# Fitting a minibinder to a copper chaperone

Let's begin with the surface our binder covers, on a copper chaperone from Chloroflexota, or possibly one domain of it. A helix offers small hydrophobic side chains and a methionine, followed by several acidic residues. Beside it runs a strand that leads into a loop bearing tyrosine, histidine and arginine.

Here is the target: MRTVRFQVADMHCAACVMRLEGLEDELEGVERVEASYHRQQMEVTFDEARLPLEAITAAAAKMGYPIQLIE

And here is the starting minibinder, 91 residues long: SDEEIEEKVRLFKRMHERFKRKREEYKKLNDEFSRQLEEIFEKYEKILEKLLKQLEKSPRKELEEILDELEKVFEKLVDEMEDAKEKKRKR

Folding the sequences together gives this model.
């Protein structure tokens, strides 16, 4: 398991958080998503053997949220 | 449409399960912050369970109103969690 943080500049409200934390249901290999619209960041814990980091970025972008890796 | 309603019902049931998991994870912190979050979860869990139960019992024509209320309740839960997290970070 690996935990990474993303900057999510377009996340502004509770509805955004609810949608992005739904990545747990959309992507096999994502164990947990913790998003904060005050910080405009989300933390994703995932199985890097099952899911490449780029799949997370692509899925968020498809939801309308371009994201950038911080760590 | 019927398909959109069914998708929203599944979405909110999954969301409810996700928040129950988060509640248990936060309890493990066993500090003042975790107790703050537990109070927030307790406040909204009774309302969420009532609304989810109403979805199973209510006639089709009432479902959109119940789903709208579920969305609002989840949004309030998220807002309160955000406020608690922000206060912890600033202190």
């Amino acid at each position: 398991m690996r935990t990474v943080r993303f900057q999510v500049a377009d996340m502004h409200c509770a509805a955004c958080v609810m949608r992005l934390e739904g990545l747990e249901d959309e992507l096999e290999g994502v164990e947990r998503v913790e998003a904060s619209y005050h910080r405009q960041q989300m933390e994703v814990t995932f199985d890097e053997a099952r899911l490449p980091l780029e799949a997370i970025t692509a899925a968020a972008a498809k939801m309308g949220y371009p994201i950038q890796l911080i760590e | 449409s019927d398909e959109e309603i069914e998708e929203k019902v599944r979405l909110f049931k999954r969301m409810h399960e996700r928040f129950k998991r988060k509640r248990e994870e936060y309890k493990k912190l066993n500090d003042e912050f975790s107790r703050q979050l537990e109070e927030i979860f307790e406040k909204y869990e009774k309302i969420l369970e009532k609304l989810l139960k109403q979805l199973e019992k209510s006639p089709r024509k009432e479902l959109e109103e119940i789903l709208d209320e579920l969305e609002k309740v989840f949004e309030k839960l998220v807002d309160e969690m955000e406020d608690a997290k922000e206060k912890k970070r600033k202190r």

The binder's first helix faces the target's Glu21, Glu24, Asp25 and Glu34. Its third helix covers the target's Ala14, Val17 and Met18, then continues past Ser36, Tyr37, His38 and Arg39.

Every structure and binding effect we discuss is computed, and none is measured. A script picks the mutations, always on the binder, and we compare each mutant with the best design so far, the incumbent.

## R14Q and V78L

Against the target, R14Q with V78L makes for a far worse predicted binder. The binder's Arg14 lies against the target's Asp25, whereas glutamine finds no lasting partner. Binder Val78 touches the target's Ala14, Val17 and Met18; leucine, though larger, loses Met18. Either change could be responsible, and we keep the starting design.

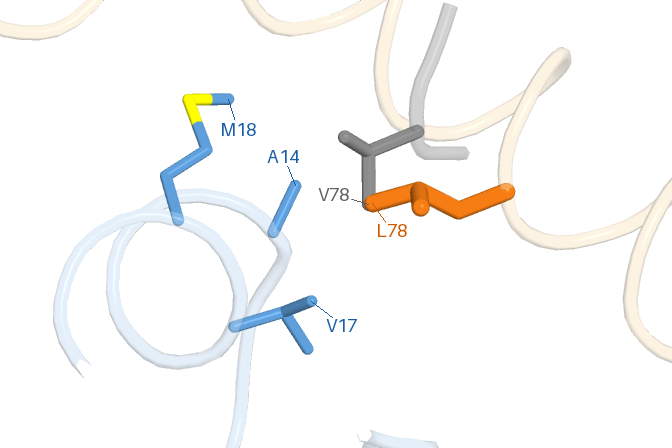
V78L beside the target's Ala14, Val17 and Met18, with the old side chain gray, the new one orange and target residues blue. Each close-up shows one of several predicted models, with close polar atoms joined by dashes; the text counts only contacts that most of the models share.

## E75D and E86A

With E75D and E86A, predicted binding is sharply down on the incumbent. The binder's Glu75 rests against the target's Ala14 and Met18, and its Glu86 against the target's His38. Both replacements are shorter and may remove useful surface, but the mutant cannot be placed reliably, so we have no new contacts to check.

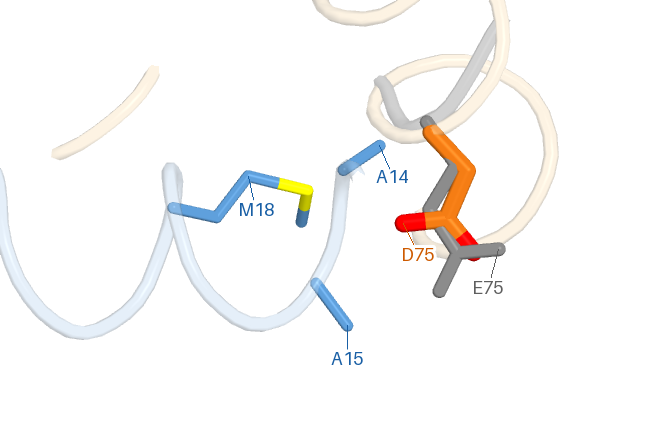
E75D, laid onto the earlier design's pose, near the target's Ala14, Ala15 and Met18.

## E71D and E82V

The E71D, E82V mutant is predicted to be strongly affinity-lowering. Binder position 71 only grazes the target's Met18, before and after. Binder Glu82, however, hydrogen-bonds to the target's Ser36, His38 and the backbone of Tyr37. Valine reaches the target's Val17 but cannot make those bonds, which makes it the likelier culprit.

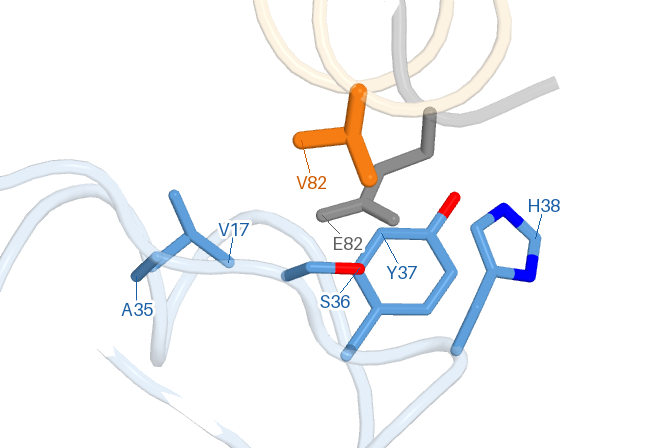
E82V with the target's Val17, Ser36, Tyr37 and His38.

## E75L and V78K

E75L with V78K makes for a much worse binder in the prediction, and no trustworthy complex emerges. The original residues both cover the target's Ala14 and Met18. Leucine looks reasonable there, but lysine would bring a charge into a hydrophobic patch. That may be costly, although the pair cannot tell us which mutation matters.

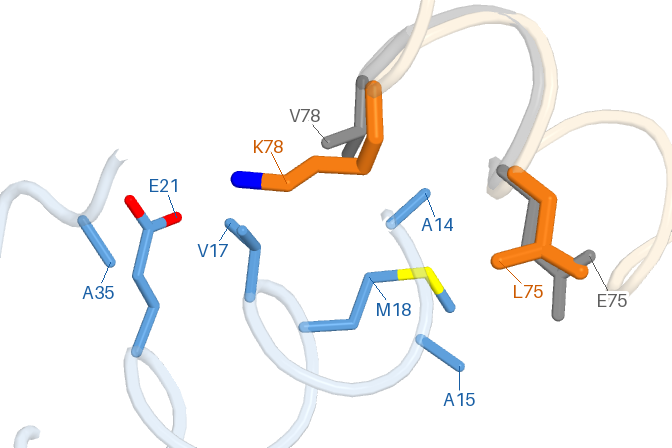
V78K and E75L, laid onto the earlier design's pose, near the target's Ala14, Val17 and Met18.

## M81R

Put M81R on the binder, and predicted binding goes up against the incumbent. Methionine has no persistent contact with the target. Arginine forms salt bridges with the target's Glu21 and Glu34 and a hydrogen bond to the backbone of Ala35. Its long, positive side chain seems well suited to joining the acidic helix and strand. We carry M81R forward in the new incumbent.

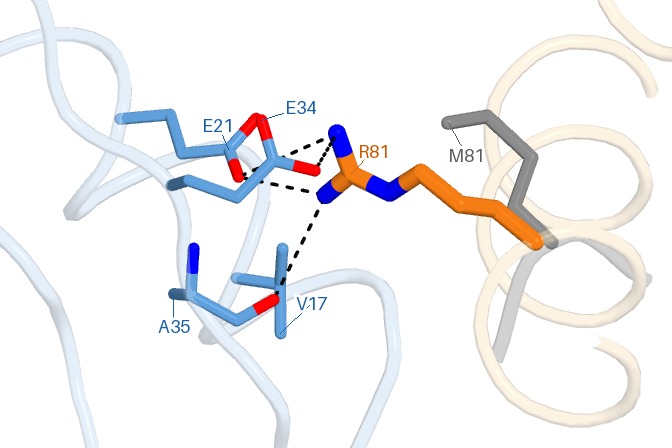
M81R with the target's Glu21, Glu34 and Ala35.

## K22R and K85R

The K22R, K85R mutant comes out as affinity-lowering in the calculation. Binder Lys22 pairs with the target's Glu21, Glu24 and Glu34 and bonds to the backbone of Val33. Arginine loses Glu21 and Val33 and leans on the target's Arg32. At binder position 85, the links to the target's Glu34 and Ala35 survive, so suspicion falls on position 22.

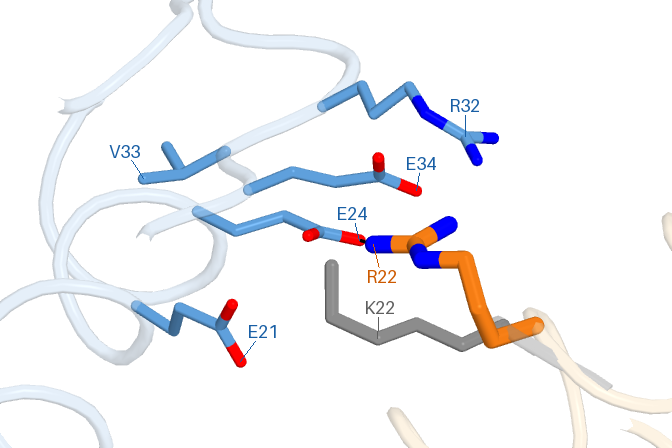
K22R among the target's Glu21, Glu24, Arg32, Val33 and Glu34.

## E56R and E71M

Against the target, E56R with E71M makes for a far worse predicted binder, with no dependable binding arrangement. The binder's Glu56 sits on its second helix, outside the interface, and its Glu71 just brushes the target's Met18. Those contacts do not explain so large a loss.

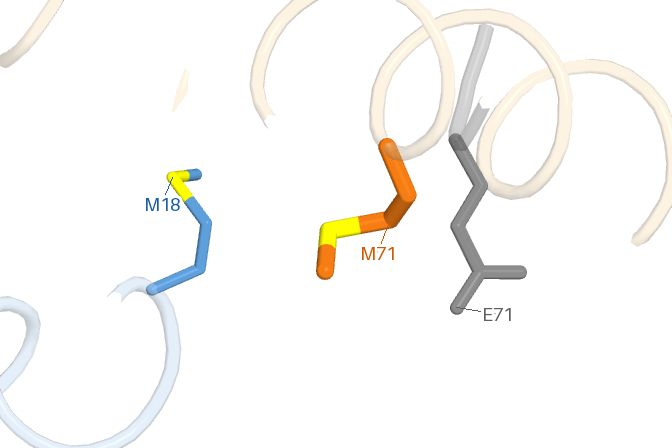
E71M near the target's Met18.

## K22R

With K22R alone, predicted binding falls far below the incumbent's. This time arginine keeps lysine's salt bridges and backbone bond, but it brings its charge up against the target's Arg32. The binder's Tyr26 also loses its hydrogen bond to the target's Glu34. The bulkier head group may fit this crowded spot poorly, even though its charge is the same.

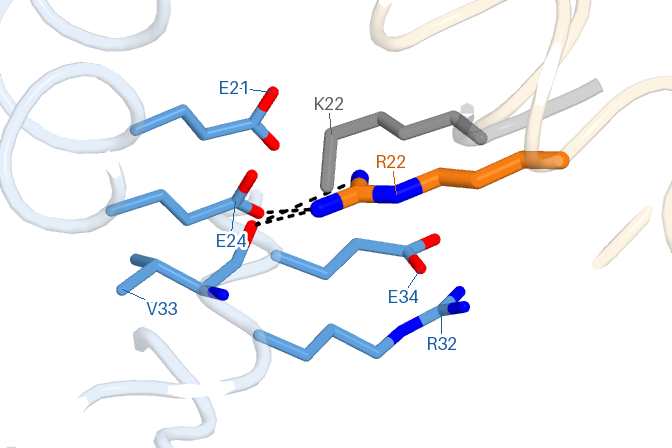
K22R with the target's Glu21, Glu24, Arg32, Val33 and Glu34.

## E75Y and D79Y

The E75Y, D79Y mutant is expected to be strongly affinity-lowering. At binder position 75, tyrosine keeps the target's Met18 but shifts from Ala14 to Ala15. At position 79, aspartate's hydrogen bond to the target's Tyr37 gives way to simple contact. The added aromatic bulk apparently fails to make up for what is lost.

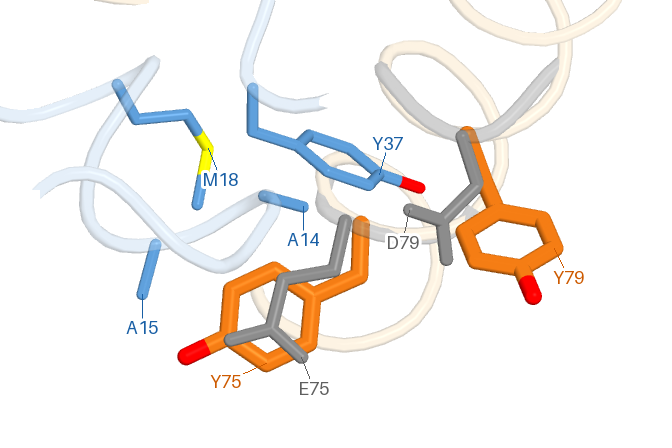
E75Y and D79Y beside the target's Ala14, Ala15, Met18 and Tyr37.

## K85R

K85R alone makes for an essentially unchanged predicted binder. Like lysine, arginine pairs with the target's Glu34 and bonds to the backbone of Ala35, although the binder's Arg81 loses its own bond to that backbone. This supports K22R as the trouble in the earlier pair. The incumbent keeps Lys85.

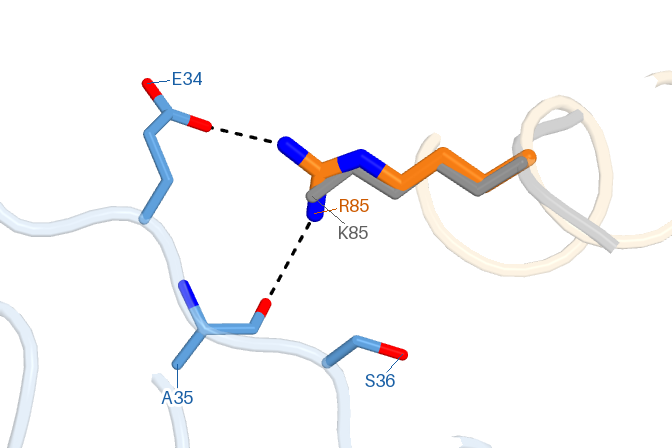
K85R with the target's Glu34, Ala35 and Ser36.

## D79I and R81Q

With D79I and R81Q, computed binding is far down on the incumbent. Isoleucine trades aspartate's hydrogen bond to the target's Tyr37 for contact with Ala14. Neutral glutamine gives up arginine's links to the target's Glu21, Glu34 and Ala35. Both mutations remove polar contacts, and both may contribute.

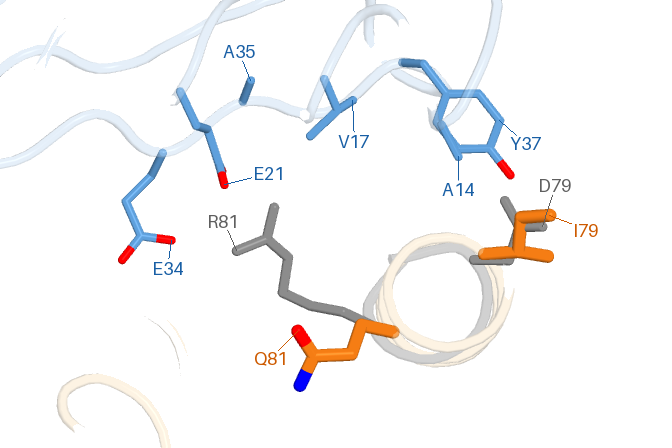
R81Q and D79I near the target's Ala14, Glu21, Glu34, Ala35 and Tyr37.

## I40L

Mutant I40L is predicted to lower affinity greatly. Neither residue, on the binder's second helix, holds any contact with the target. Elsewhere things shift: the binder's Glu75, for example, leaves the target's Met18. Altered packing between the binder's helices is conceivable, but the contacts give no clear explanation.

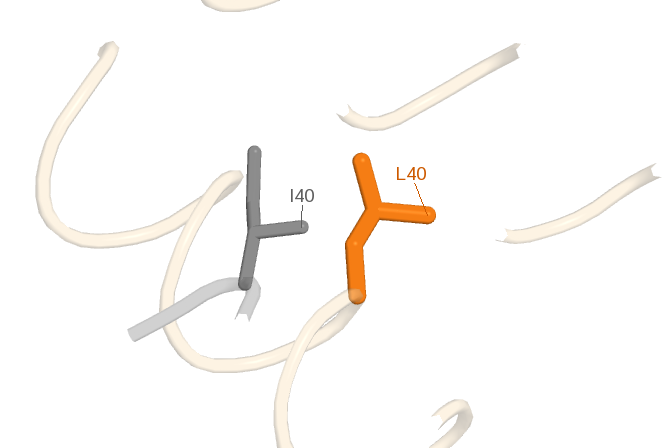
I40L, with no target residue close enough to be drawn.

## R81H and E82A

R81H with E82A makes for a far worse modelled binder, and its position on the target becomes uncertain. Histidine is shorter than arginine and mostly neutral, so it is unlikely to bridge the target's Glu21 and Glu34. Alanine cannot replace glutamate's hydrogen bonds to the target's Ser36, Tyr37 and His38.

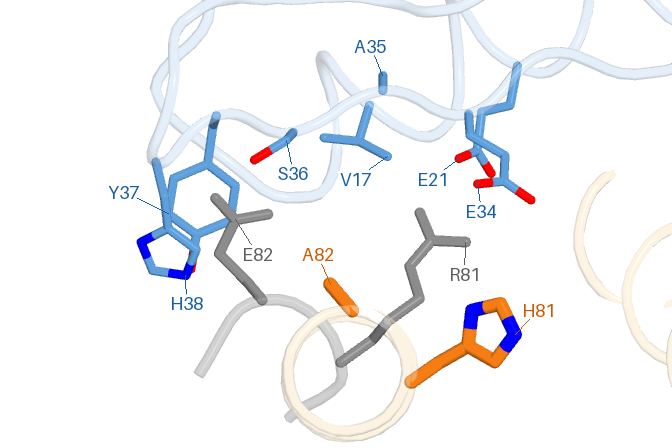
E82A and R81H near the target's Glu21, Glu34, Ser36, Tyr37 and His38.

## L29Q

With L29Q, predicted binding is about flat against the incumbent. Neither side chain at this first-helix position engages the target consistently. The binder's Glu25 loses a salt bridge with the target's Arg32, and binder Arg81 its bond to the target's Ala35, at little apparent cost. We leave L29Q behind.

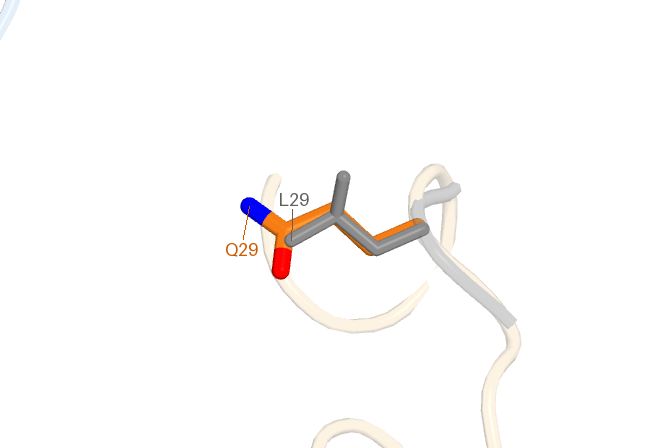
L29Q, with no target residue near enough to show.

## K22Y

Mutant K22Y is computed to be strongly affinity-lowering, and yields no convincing complex. Tyrosine removes the charge that pairs with the target's Glu21, Glu24 and Glu34, and substitutes a rigid ring. Together with K22R, this suggests that the position needs both lysine's charge and its slender shape.

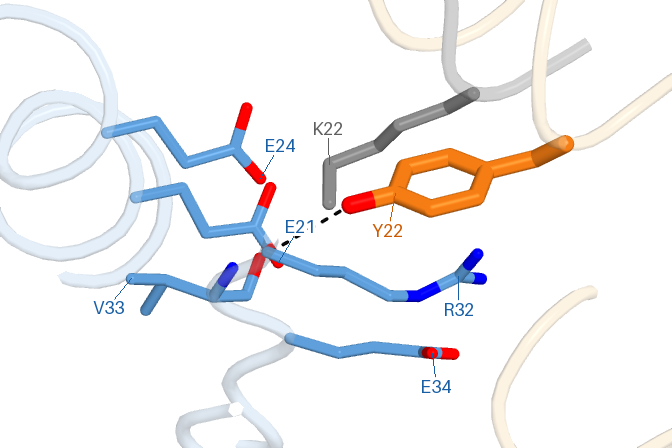
K22Y near the target's Glu21, Glu24, Arg32, Val33 and Glu34.

## K61R

K61R makes for a binder that is, by prediction, about unchanged. This third-helix position stays clear of the target with either residue, and the charge is conserved. The incumbent stands.

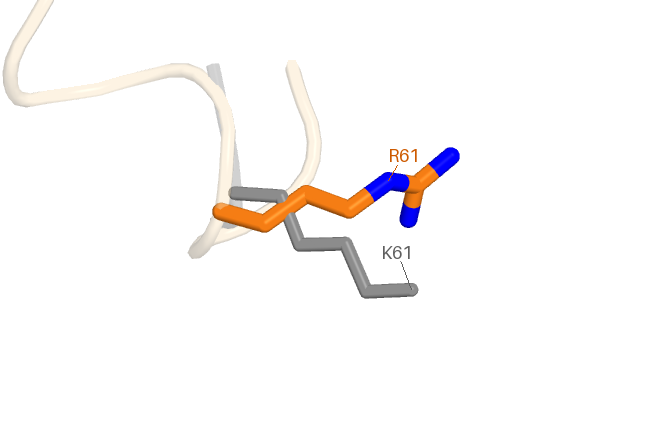
K61R, with no target residue within drawing range.

## E25R and E42T

With E25R and E42T, predicted binding is up on the incumbent. Binder Glu25 pairs with the target's Arg32. Arginine still touches that residue, but now forms a salt bridge with the target's Glu24 and bonds to the backbone of Glu31. Binder position 42 stays out of the interface. E25R is thus the likelier contributor, though it is never tested alone. Both mutations join M81R in the incumbent.

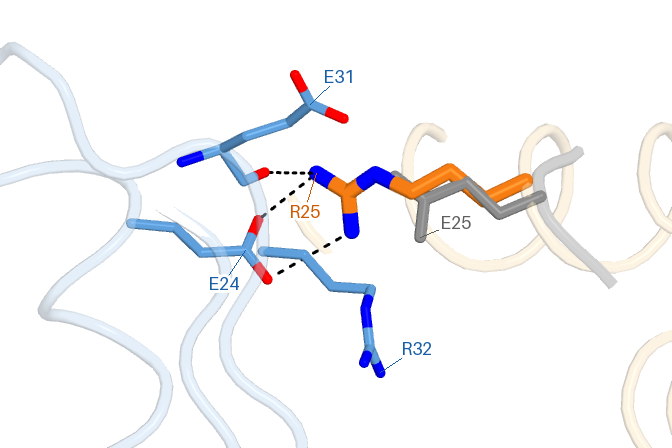
E25R with the target's Glu24, Glu31 and Arg32.

## K22R and K85R with Arg25 present

On this background, the K22R, K85R mutant is again predicted to be affinity-lowering. Binder Arg85 keeps lysine's polar links, but binder Arg22 loses the target's Glu21 and rests against its Arg32. The binder's Arg25 and Arg81 also lose their salt bridges with the target's Glu24 and Glu34, respectively. Arginine at 22 may be crowding its neighbors, and the lysines stay.

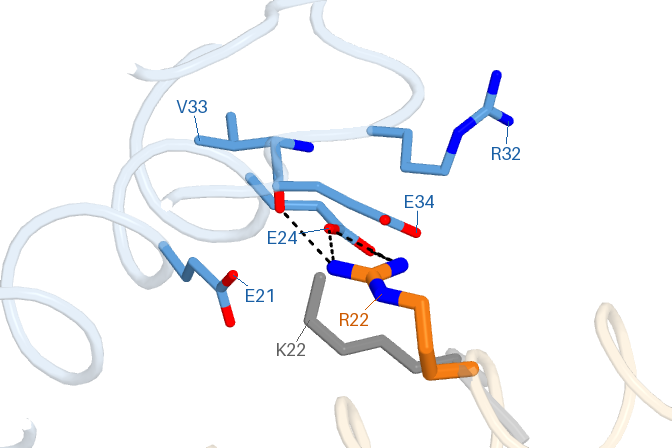
K22R beside the target's Glu21, Glu24, Arg32, Val33 and Glu34.

## What this target wants

Our best design carries E25R, E42T and M81R. It is predicted to bind far better than the start, through a confidently modelled interface.

Here is its sequence: SDEEIEEKVRLFKRMHERFKRKRERYKKLNDEFSRQLEEIFTKYEKILEKLLKQLEKSPRKELEEILDELEKVFEKLVDEREDAKEKKRKR

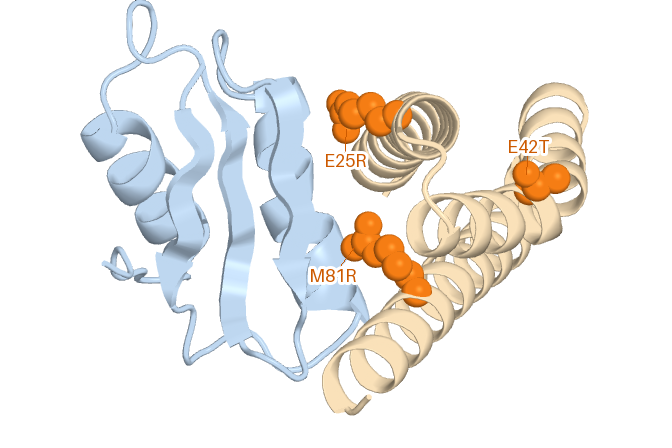
The final complex, with the target pale blue, the binder pale orange and side chains that differ from the start as orange spheres.

The predictions favor long, positive side chains facing the target's Glu21, Glu24, Asp25 and Glu34. The binder's Arg18, Arg21, Lys22, Arg25, Arg81 and Lys85 fill that role, with Arg81 the clearest single gain. Position 85 accepts lysine or arginine, while position 22 prefers lysine to either arginine or tyrosine.

Over the target's Ala14, Val17 and Met18, they favor the existing cover from binder Met15, Phe74, Glu75 and the compact Val78. At the target's Ser36, Tyr37 and His38, they favor the hydrogen-bonding carboxylates of binder Asp79 and Glu82. These preferences are less certain, because positions 75, 78, 79 and 82 change only in paired mutations, and 15 and 74 never change.

The predictions argue against removing the charge at binder position 22 or 81, swapping those carboxylates for hydrophobic groups, or assuming that a conservative mutation is harmless. Away from the interface, L29Q and K61R are tolerated, but the predictions favor leaving the binder's Ile40 in place.